# Mutating an antibody Fv against a DUF4189 domain

The binder covered a largely helical surface of a DUF4189 domain-containing protein from Pseudomonadota, where charged side chains lay beside aromatic and aliphatic ones. Structures and binding outcomes alike were computed, not measured.

Target sequence: MIKKSFVFTALVFATCLVPPPATAEEETGLAAIHDQRREGNRICMSSHFHYGSSSGHKTRKEAEIAAIRDWAGFTAWEYGLPWGSYRLAASKSMNCSQSGATWGCQVEARPCKPITRKKG

Starting Fv: VH: EVQLVESGGSVVQPGRALRLSCAASGITFSIYSFYWVRQAPGKGLEWLGYIMGSGNRKYYADSVKGRFTISRDNSKNTLYLQMNSLRIEDTAVYYCAKFDFFFLLDDDDMDVWGQGTTVTVSS VL: QSVLTQPRSVSGSPGQSVTISCTGTSSDVGGYSSISWYQQHPGKAPKFMIYDNSKRLSGVPDRFSGSKSGNTASLIISGLQAEDEADYYCSSWKSGKPSVFGGGTQLTVL

Computed backbone of the complex, before any changes:
Amino acid sequence: MIKKSFVFTALVFATCLVPPPATAEEETGLAAIHDQRREGNRICMSSHFHYGSSSGHKTRKEAEIAAIRDWAGFTAWEYGLPWGSYRLAASKSMNCSQSGATWGCQVEARPCKPITRKKG
Amino acid sequence: EVQLVESGGSVVQPGRALRLSCAASGITFSIYSFYWVRQAPGKGLEWLGYIMGSGNRKYYADSVKGRFTISRDNSKNTLYLQMNSLRIEDTAVYYCAKFDFFFLLDDDDMDVWGQGTTVTVSS
Amino acid sequence: QSVLTQPRSVSGSPGQSVTISCTGTSSDVGGYSSISWYQQHPGKAPKFMIYDNSKRLSGVPDRFSGSKSGNTASLIISGLQAEDEADYYCSSWKSGKPSVFGGGTQLTVL
């Protein structure tokens, strides 16, 4: 009979790090290969950044949105939808520049996902 | 209103190539991601691949990897599917669709599909 | 090939509820996988209805709901209406892997 274990890495990632909350989901996929830490109501990649970029946009605002979408789409593809929120990301940095009549942006951020507890 | 219109479907022999186009209107095309799905006659849906708004990131189903290439021309608001080495099992209606992981954005981020273009591969 | 199993057909009368199941492995349905649901009327393009297991797209009636438990996802249609007669597909997406579709379920409204 296995005790605990796990503190606990073993076969069930979620149970190694956190008291088993009623709402926690087991982590799978590429997200599990990076160190993660709690930052407020989020779980964030401790030091790993993702990047997004855009170019050829008529306005700076459109270029910013496109770079954010590029970052988020890649992040969601690599780690799953909960991680793809730029709003929840940490250490955000964006740099935009103009080339002729068009704009491009580059964004970097550490992916984060929400920690949610059910009310009541 | 956002519209997607596929074109380029035809009858071709096995081993040949064909390029499909998907023309977009009513949208700031360059910031959105798009995907291709096909549906063989009387069968279900099959996801083929996905291309991000920048065009920098592309992903393919194993069934078409190496034979099909997704590309986009943001200056023409057009998505492409280059199909090489066509096989009889590639016979299907081909759809393009707007794909967005961010259903938390504005109400105008609704899923949009074209009406499809038919490819028939036969000798 | 489809790794997601759906019933071939289901039926219900107007006003009733029906459930369409989508079953796979823990790697295809369970855990971190994101389940989506699509509706397709004959001769029409598919329509994306539910994403991330249970979230409705804008404009989808609230009588459509999705859920996931264990290795089974469910689309529940309450208050069945004639226009709900269509084919329904589940799909599974997991990070780093291509999306896959179920084989589809034909819903008949009696």

Heavy- and light-chain residues carry the prefixes H: and L:, and target residues have none. Numbering is sequential along each chain. Each candidate was built from, and compared with, the working design, the best so far.

## Candidate 1

This candidate combined H:Phe101→Glu, H:Phe103→Tyr and L:Ser95→Ala. In CDR-H3, H:Phe101 had packed against Leu81, while H:Phe103 had no lasting contact. L:Ser95, in CDR-L3, had rested on Tyr79.

Predicted binding trailed that of the working design, which was retained. No reliable pose emerged. Placing a charge against hydrophobic Leu81 was a plausible cause, though no mutation was tested alone.

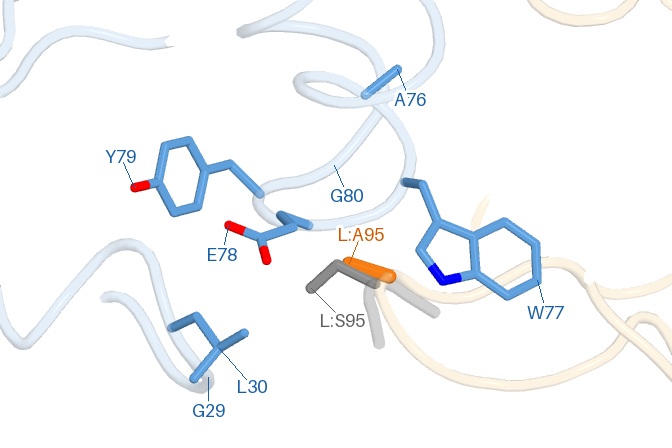
L:Ser95→Ala near Trp77, Glu78 and Tyr79, with the old side chain gray, the new one orange and target residues blue. Here and below, any dashes link polar atoms that lie close in one sampled model; some don't hold up in repeat predictions, and the text doesn't count them.

## Candidate 2

H:Thr28→Asp changed a CDR-H1 residue that had grazed Glu62, and H:Met52→Ile a CDR-H2 residue lying against Gly73 and Phe74.

Modelled binding was far weaker, and both were discarded. The complex could not be placed with confidence. Aspartate may have repelled Glu62, or β-branched isoleucine may have fitted poorly against the helix.

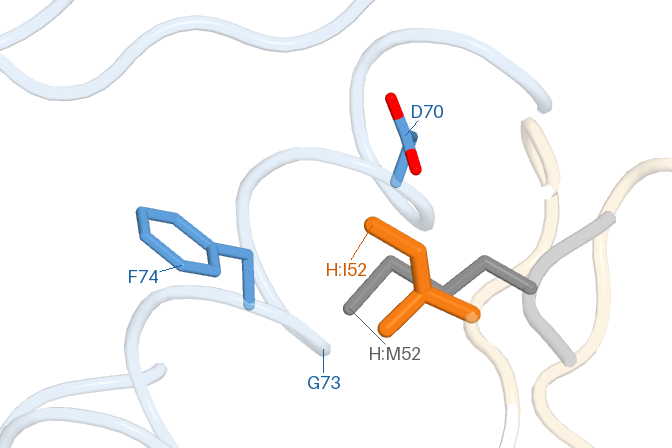
H:Met52→Ile beside Asp70, Gly73 and Phe74.

## Candidate 3

The mutations were H:Ile31→Val, H:Phe103→Tyr and L:Trp93→Phe. H:Ile31 had touched Ala66, H:Phe103 nothing consistently, and L:Trp93 Ala76, Trp77 and Gly80.

The variant was predicted to be a worse binder and was dropped. Yet H:Val31 reached Glu62, Ile65 and Ala66 and formed a backbone hydrogen bond to Arg69. H:Tyr103 met Leu81, Gly84 and Ser85, and L:Phe93 exchanged Gly80 for Leu81. These contacts did not explain the loss.

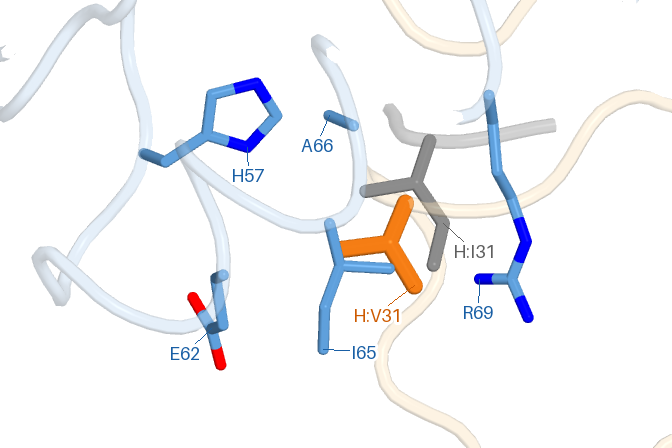
H:Ile31→Val among Glu62, Ile65, Ala66 and Arg69.

## Candidate 4

H:Phe102→Tyr added a hydroxyl to a ring that had brushed Ala72 and Gly73. L:Tyr32→Leu removed a CDR-L1 ring from Pro82.

According to the prediction, the binder held the target about as well as before, so the working design stayed. H:Tyr102 packed against Ala72, Gly84 and Ser85 and hydrogen-bonded to the Tyr86 backbone, but L:Leu32 only skimmed Glu26 and Thr28. Gain and loss may have cancelled.

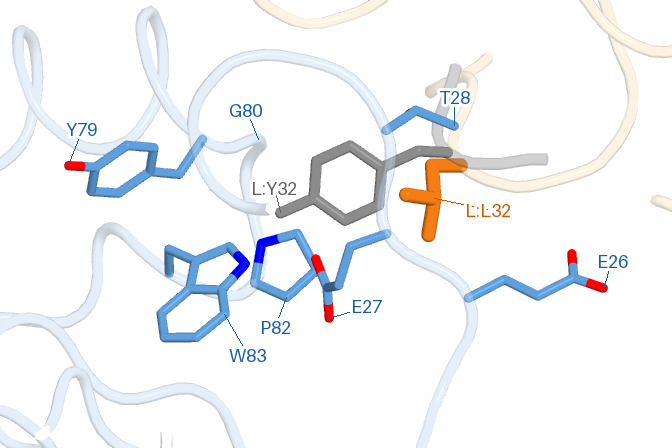
L:Tyr32→Leu with Glu26, Thr28 and Pro82.

## Candidate 5

H:Ile31→Val shortened the side chain on Ala66, while H:Gly53→Thr added one at a CDR-H2 position without stable contacts.

Predicted binding surpassed that of the working design, and both mutations were carried forward. In a shifted pose, H:Thr53 packed against Ala66 and hydrogen-bonded to its backbone. H:Val31 lay on Glu62 and Ile65, again with a backbone hydrogen bond to Arg69. H:Thr28 settled onto Glu62, and H:Arg57 onto Asp70. The smaller valine may have left room for threonine, whose methyl and hydroxyl suit an exposed alanine on a helix.

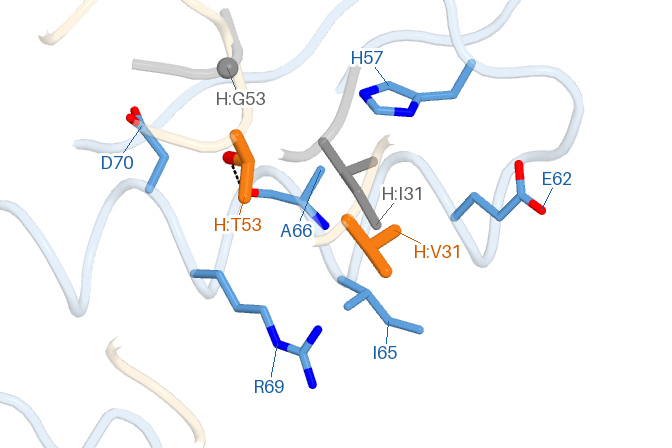
H:Ile31→Val and H:Gly53→Thr near Glu62, Ile65, Ala66 and Arg69.

## Candidate 6

L:Asp52→Leu altered a CDR-L2 residue touching Leu81. L:Gly96→Asp replaced a CDR-L3 glycine whose backbone had hydrogen-bonded to that of Trp77.

Computed binding was much weaker, with no dependable pose, and neither was kept. Such a close backbone approach may have left no space for a side chain at L:96, although the leucine could also have contributed.

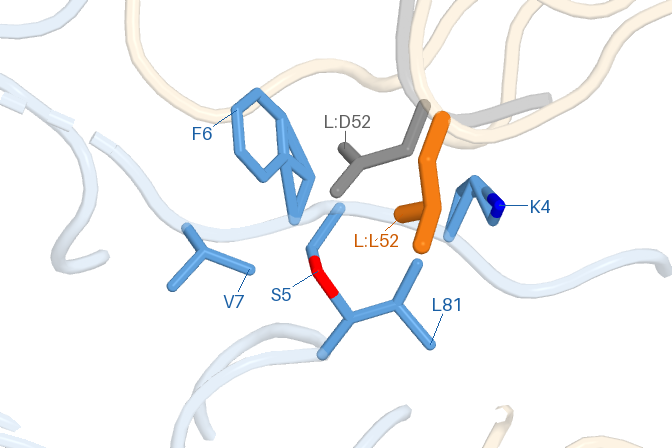
L:Asp52→Leu near Leu81, with the variant overlaid on the working design's pose.

## Candidate 7

H:Phe103→Tyr was paired with L:Ser95→Ala. The phenylalanine still lacked a regular partner, and the serine now only brushed Thr28 and the stretch from Ala76 to Gly80.

The variant was predicted to be a better binder and became the working design. H:Tyr103 packed against and hydrogen-bonded to Arg69, while L:Ala95 rested on Tyr79. H:Met52 regained Phe74, and H:Phe101 regained Leu81. Tyrosine probably suited arginine by offering both a flat face and a polar group. This pair had also appeared in candidate 1, casting more suspicion on H:Glu101, although the background differed.

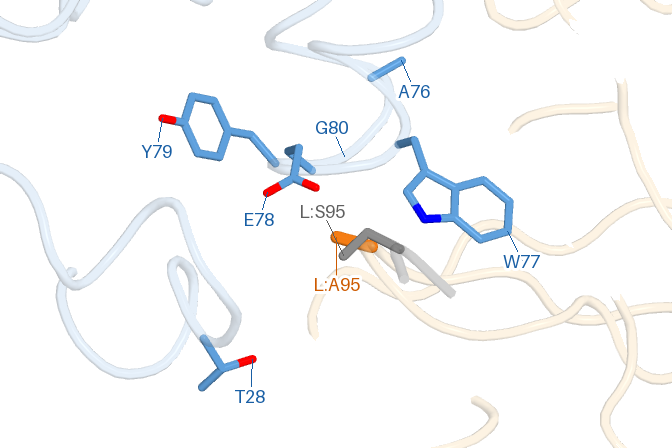
L:Ser95→Ala beside Trp77, Glu78, Tyr79 and Gly80.

## Candidate 8

H:Ser30→Gly and H:Ser54→Ala each removed a hydroxyl. H:Ser30 had hydrogen-bonded to His57, whereas H:Ser54 now had only slight contact with the target's Ser53 and Asp70.

The prediction left the binder's hold essentially unchanged, and the serines stayed. H:Gly30 grazed His57 and Ala66, and H:Ala54 kept the same faint contacts. The lost hydrogen bond was apparently worth little, perhaps because water could replace it.

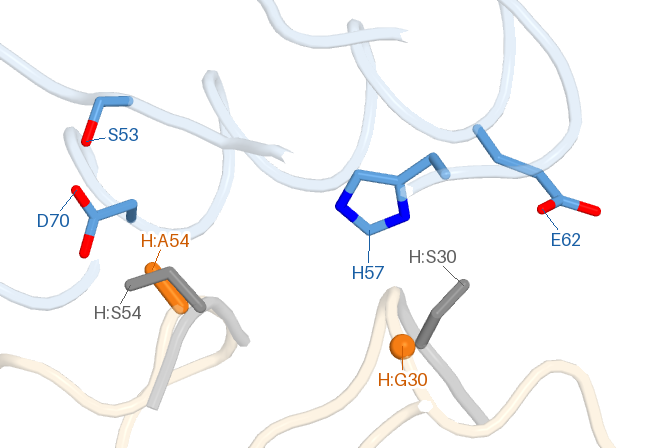
H:Ser30→Gly and H:Ser54→Ala near the target's Ser53, His57 and Asp70.

## Candidate 9

H:Leu105→Trp enlarged a CDR-H3 residue with no persistent contact, and L:Pro98→Tyr replaced a CDR-L3 proline just within reach of Trp77.

Predicted binding fell far behind that of the working design, which stood. Neither ring gained a contact. L:Tyr32 acquired a hydrogen bond to Lys113, but L:Asp52 lost Leu81. Added bulk or the loss of proline's rigidity may have disturbed the loops.

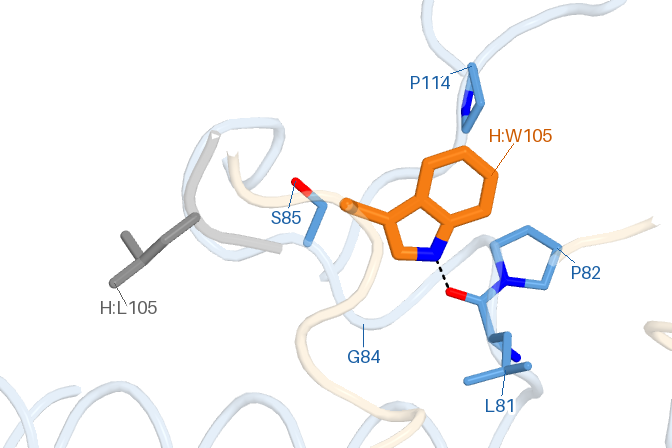
H:Leu105→Trp near Leu81, Pro82 and Ser85, with the earlier binder overlaid on the new pose.

## Candidate 10

H:Tyr59→Thr took away a CDR-H2 ring that had packed against Trp77. H:Leu104→Asn made polar a residue that had lightly touched Leu81 and Arg87.

Modelled binding was far weaker, and both were set aside. No trustworthy pose was found. Threonine probably could not cover the broad face of Trp77, though the asparagine may have shared responsibility.

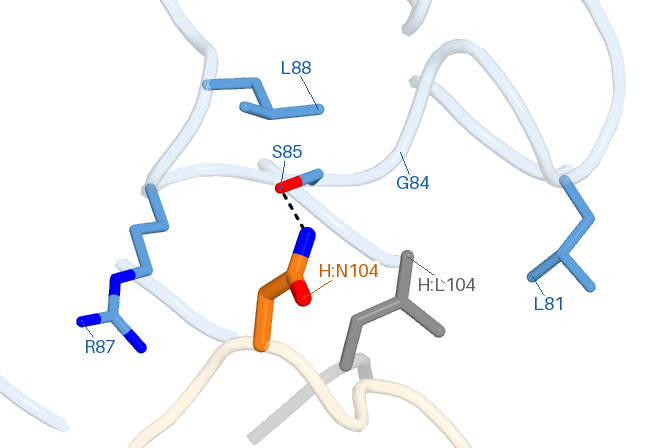
H:Leu104→Asn near Leu81, Ser85 and Arg87.

## Candidate 11

H:Phe102→Met came with L:Asp52→Ala. The phenylalanine had by now settled against Gly73, Ala76 and Trp77, and the aspartate lay against Leu81.

The variant was predicted to be a much worse binder and was abandoned. The pose moved, H:Met102 turned to Ile68, and L:Ala52 lost touch with the target. H:Phe101 left Leu81 and L:Ala95 left Tyr79. A salt bridge from H:Asp100 to Arg69 and packing of H:Leu105 on Leu81 did not compensate. The flat helical patch may have needed a ring, consistent with tyrosine's apparent tolerance at H:102.

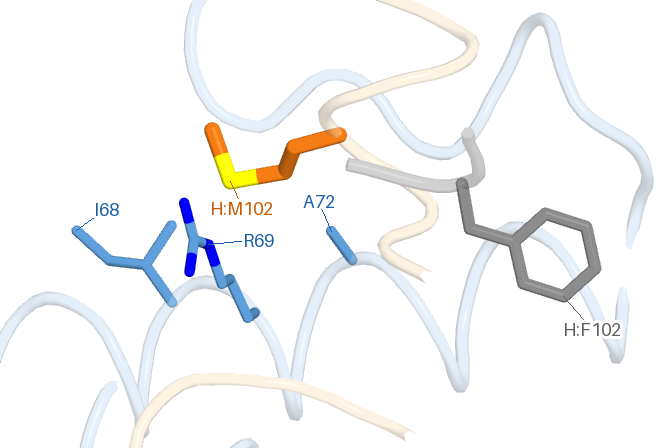
H:Phe102→Met near Ile68, Arg69 and Ala72, with the earlier binder overlaid on the new pose.

## Candidate 12

H:Thr53→Ala removed the hydroxyl bonded to the Ala66 backbone, and L:Gly96→Leu added bulk at the backbone link to Trp77.

According to the prediction, the binder became far worse at holding the target, and neither mutation was adopted. Its pose was uncertain. Both charged and hydrophobic replacements of L:Gly96 had now accompanied this result, suggesting a need for glycine, although losing threonine could also have mattered.

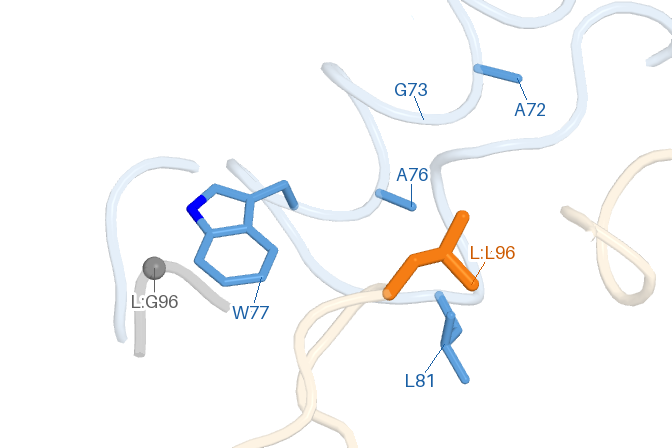
L:Gly96→Leu near Ala76, Trp77 and Leu81, with the variant overlaid on the working design's pose.

## Candidate 13

This candidate joined H:Met52→Leu, H:Asp107→Tyr and L:Trp93→Phe. H:Met52 had covered Gly73 and Phe74, H:Asp107 in CDR-H3 had no fixed partner, and L:Trp93 had spanned Ala76, Trp77, Gly80 and Leu81.

Predicted binding exceeded that of the working design, and all three were carried forward. H:Leu52 kept Gly73, L:Phe93 kept all but Leu81, and H:Tyr107 brushed Ile68 and Arg69. The clearer gains lay nearby: H:Tyr103 hydrogen-bonded to the Arg69 backbone, and H:Asp106 packed against and hydrogen-bonded to Ser85. CDR-H3 may have seated better, but no single mutation could be credited.

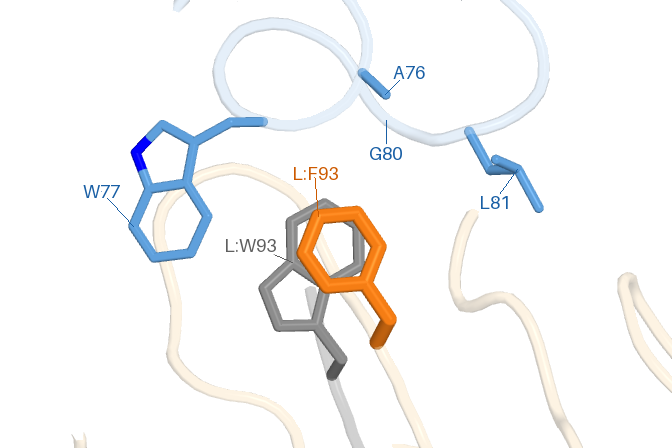
L:Trp93→Phe against Ala76, Trp77, Gly80 and Leu81.

## Candidate 14

H:Phe34→Tyr, H:Asp100→Val and L:Gly30→Leu changed residues in CDR-H1, CDR-H3 and CDR-L1, none then in sustained contact with the target.

Computed binding was weaker, and the working design was retained. The replacements made no lasting contacts either, yet the pose shifted. H:Phe101 moved from Leu81 to Arg69, H:Phe102 lost Gly73, H:Trp47 replaced H:Tyr50 on Trp77, and L:Phe93 reached Leu81. The original residues may have supported the loops' shape.

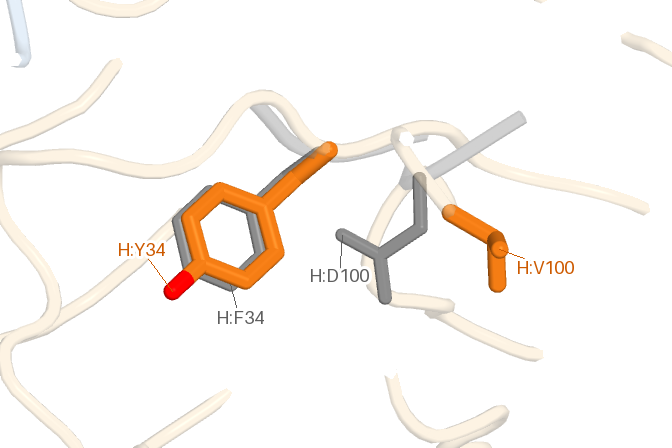
H:Phe34→Tyr and H:Asp100→Val, with no target residue close enough to be drawn.

## What the target wants from a binder

Candidate 13 was the best overall, with a confidently modelled interface and far stronger predicted binding than the start. It carried H:Ile31→Val, H:Met52→Leu, H:Gly53→Thr, H:Phe103→Tyr, H:Asp107→Tyr, L:Trp93→Phe and L:Ser95→Ala. Three of these had fared worse together in candidate 3, so their value evidently depended on context.

Final Fv: VH: EVQLVESGGSVVQPGRALRLSCAASGITFSVYSFYWVRQAPGKGLEWLGYILTSGNRKYYADSVKGRFTISRDNSKNTLYLQMNSLRIEDTAVYYCAKFDFFYLLDYDDMDVWGQGTTVTVSS VL: QSVLTQPRSVSGSPGQSVTISCTGTSSDVGGYSSISWYQQHPGKAPKFMIYDNSKRLSGVPDRFSGSKSGNTASLIISGLQAEDEADYYCSSFKAGKPSVFGGGTQLTVL

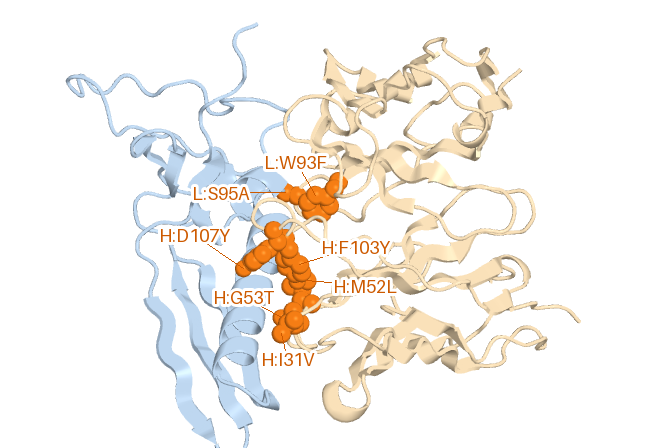
The whole final complex, with the target pale blue, the binder pale orange and side chains that differ from the start as orange spheres.

The predictions favored aromatic cover from Gly73 to Leu81: H:Tyr50, H:Tyr59 and L:Phe93 on Trp77, H:Phe102 on Gly73 and Ala76, and H:Phe101 on Leu81. Close approaches suited compact residues, with H:Val31 at Ile65, H:Thr53 at Ala66, L:Ala95 at Tyr79 and L:Gly96 at the Trp77 backbone, while Gly73 also accommodated H:Leu52. Charged sites took complementary partners: H:Tyr103 on Arg69, and salt bridges from H:Arg57 to Asp70 and from H:Asp106 to Arg87.

Because mutations came in groups, the warnings remain inferences. The predictions argued against acids facing Leu81 from H:101 or Glu62 from H:28, removing the rings at H:59 or H:102, replacing L:Gly96 or L:Asp52, and adding bulk at H:105 and L:98.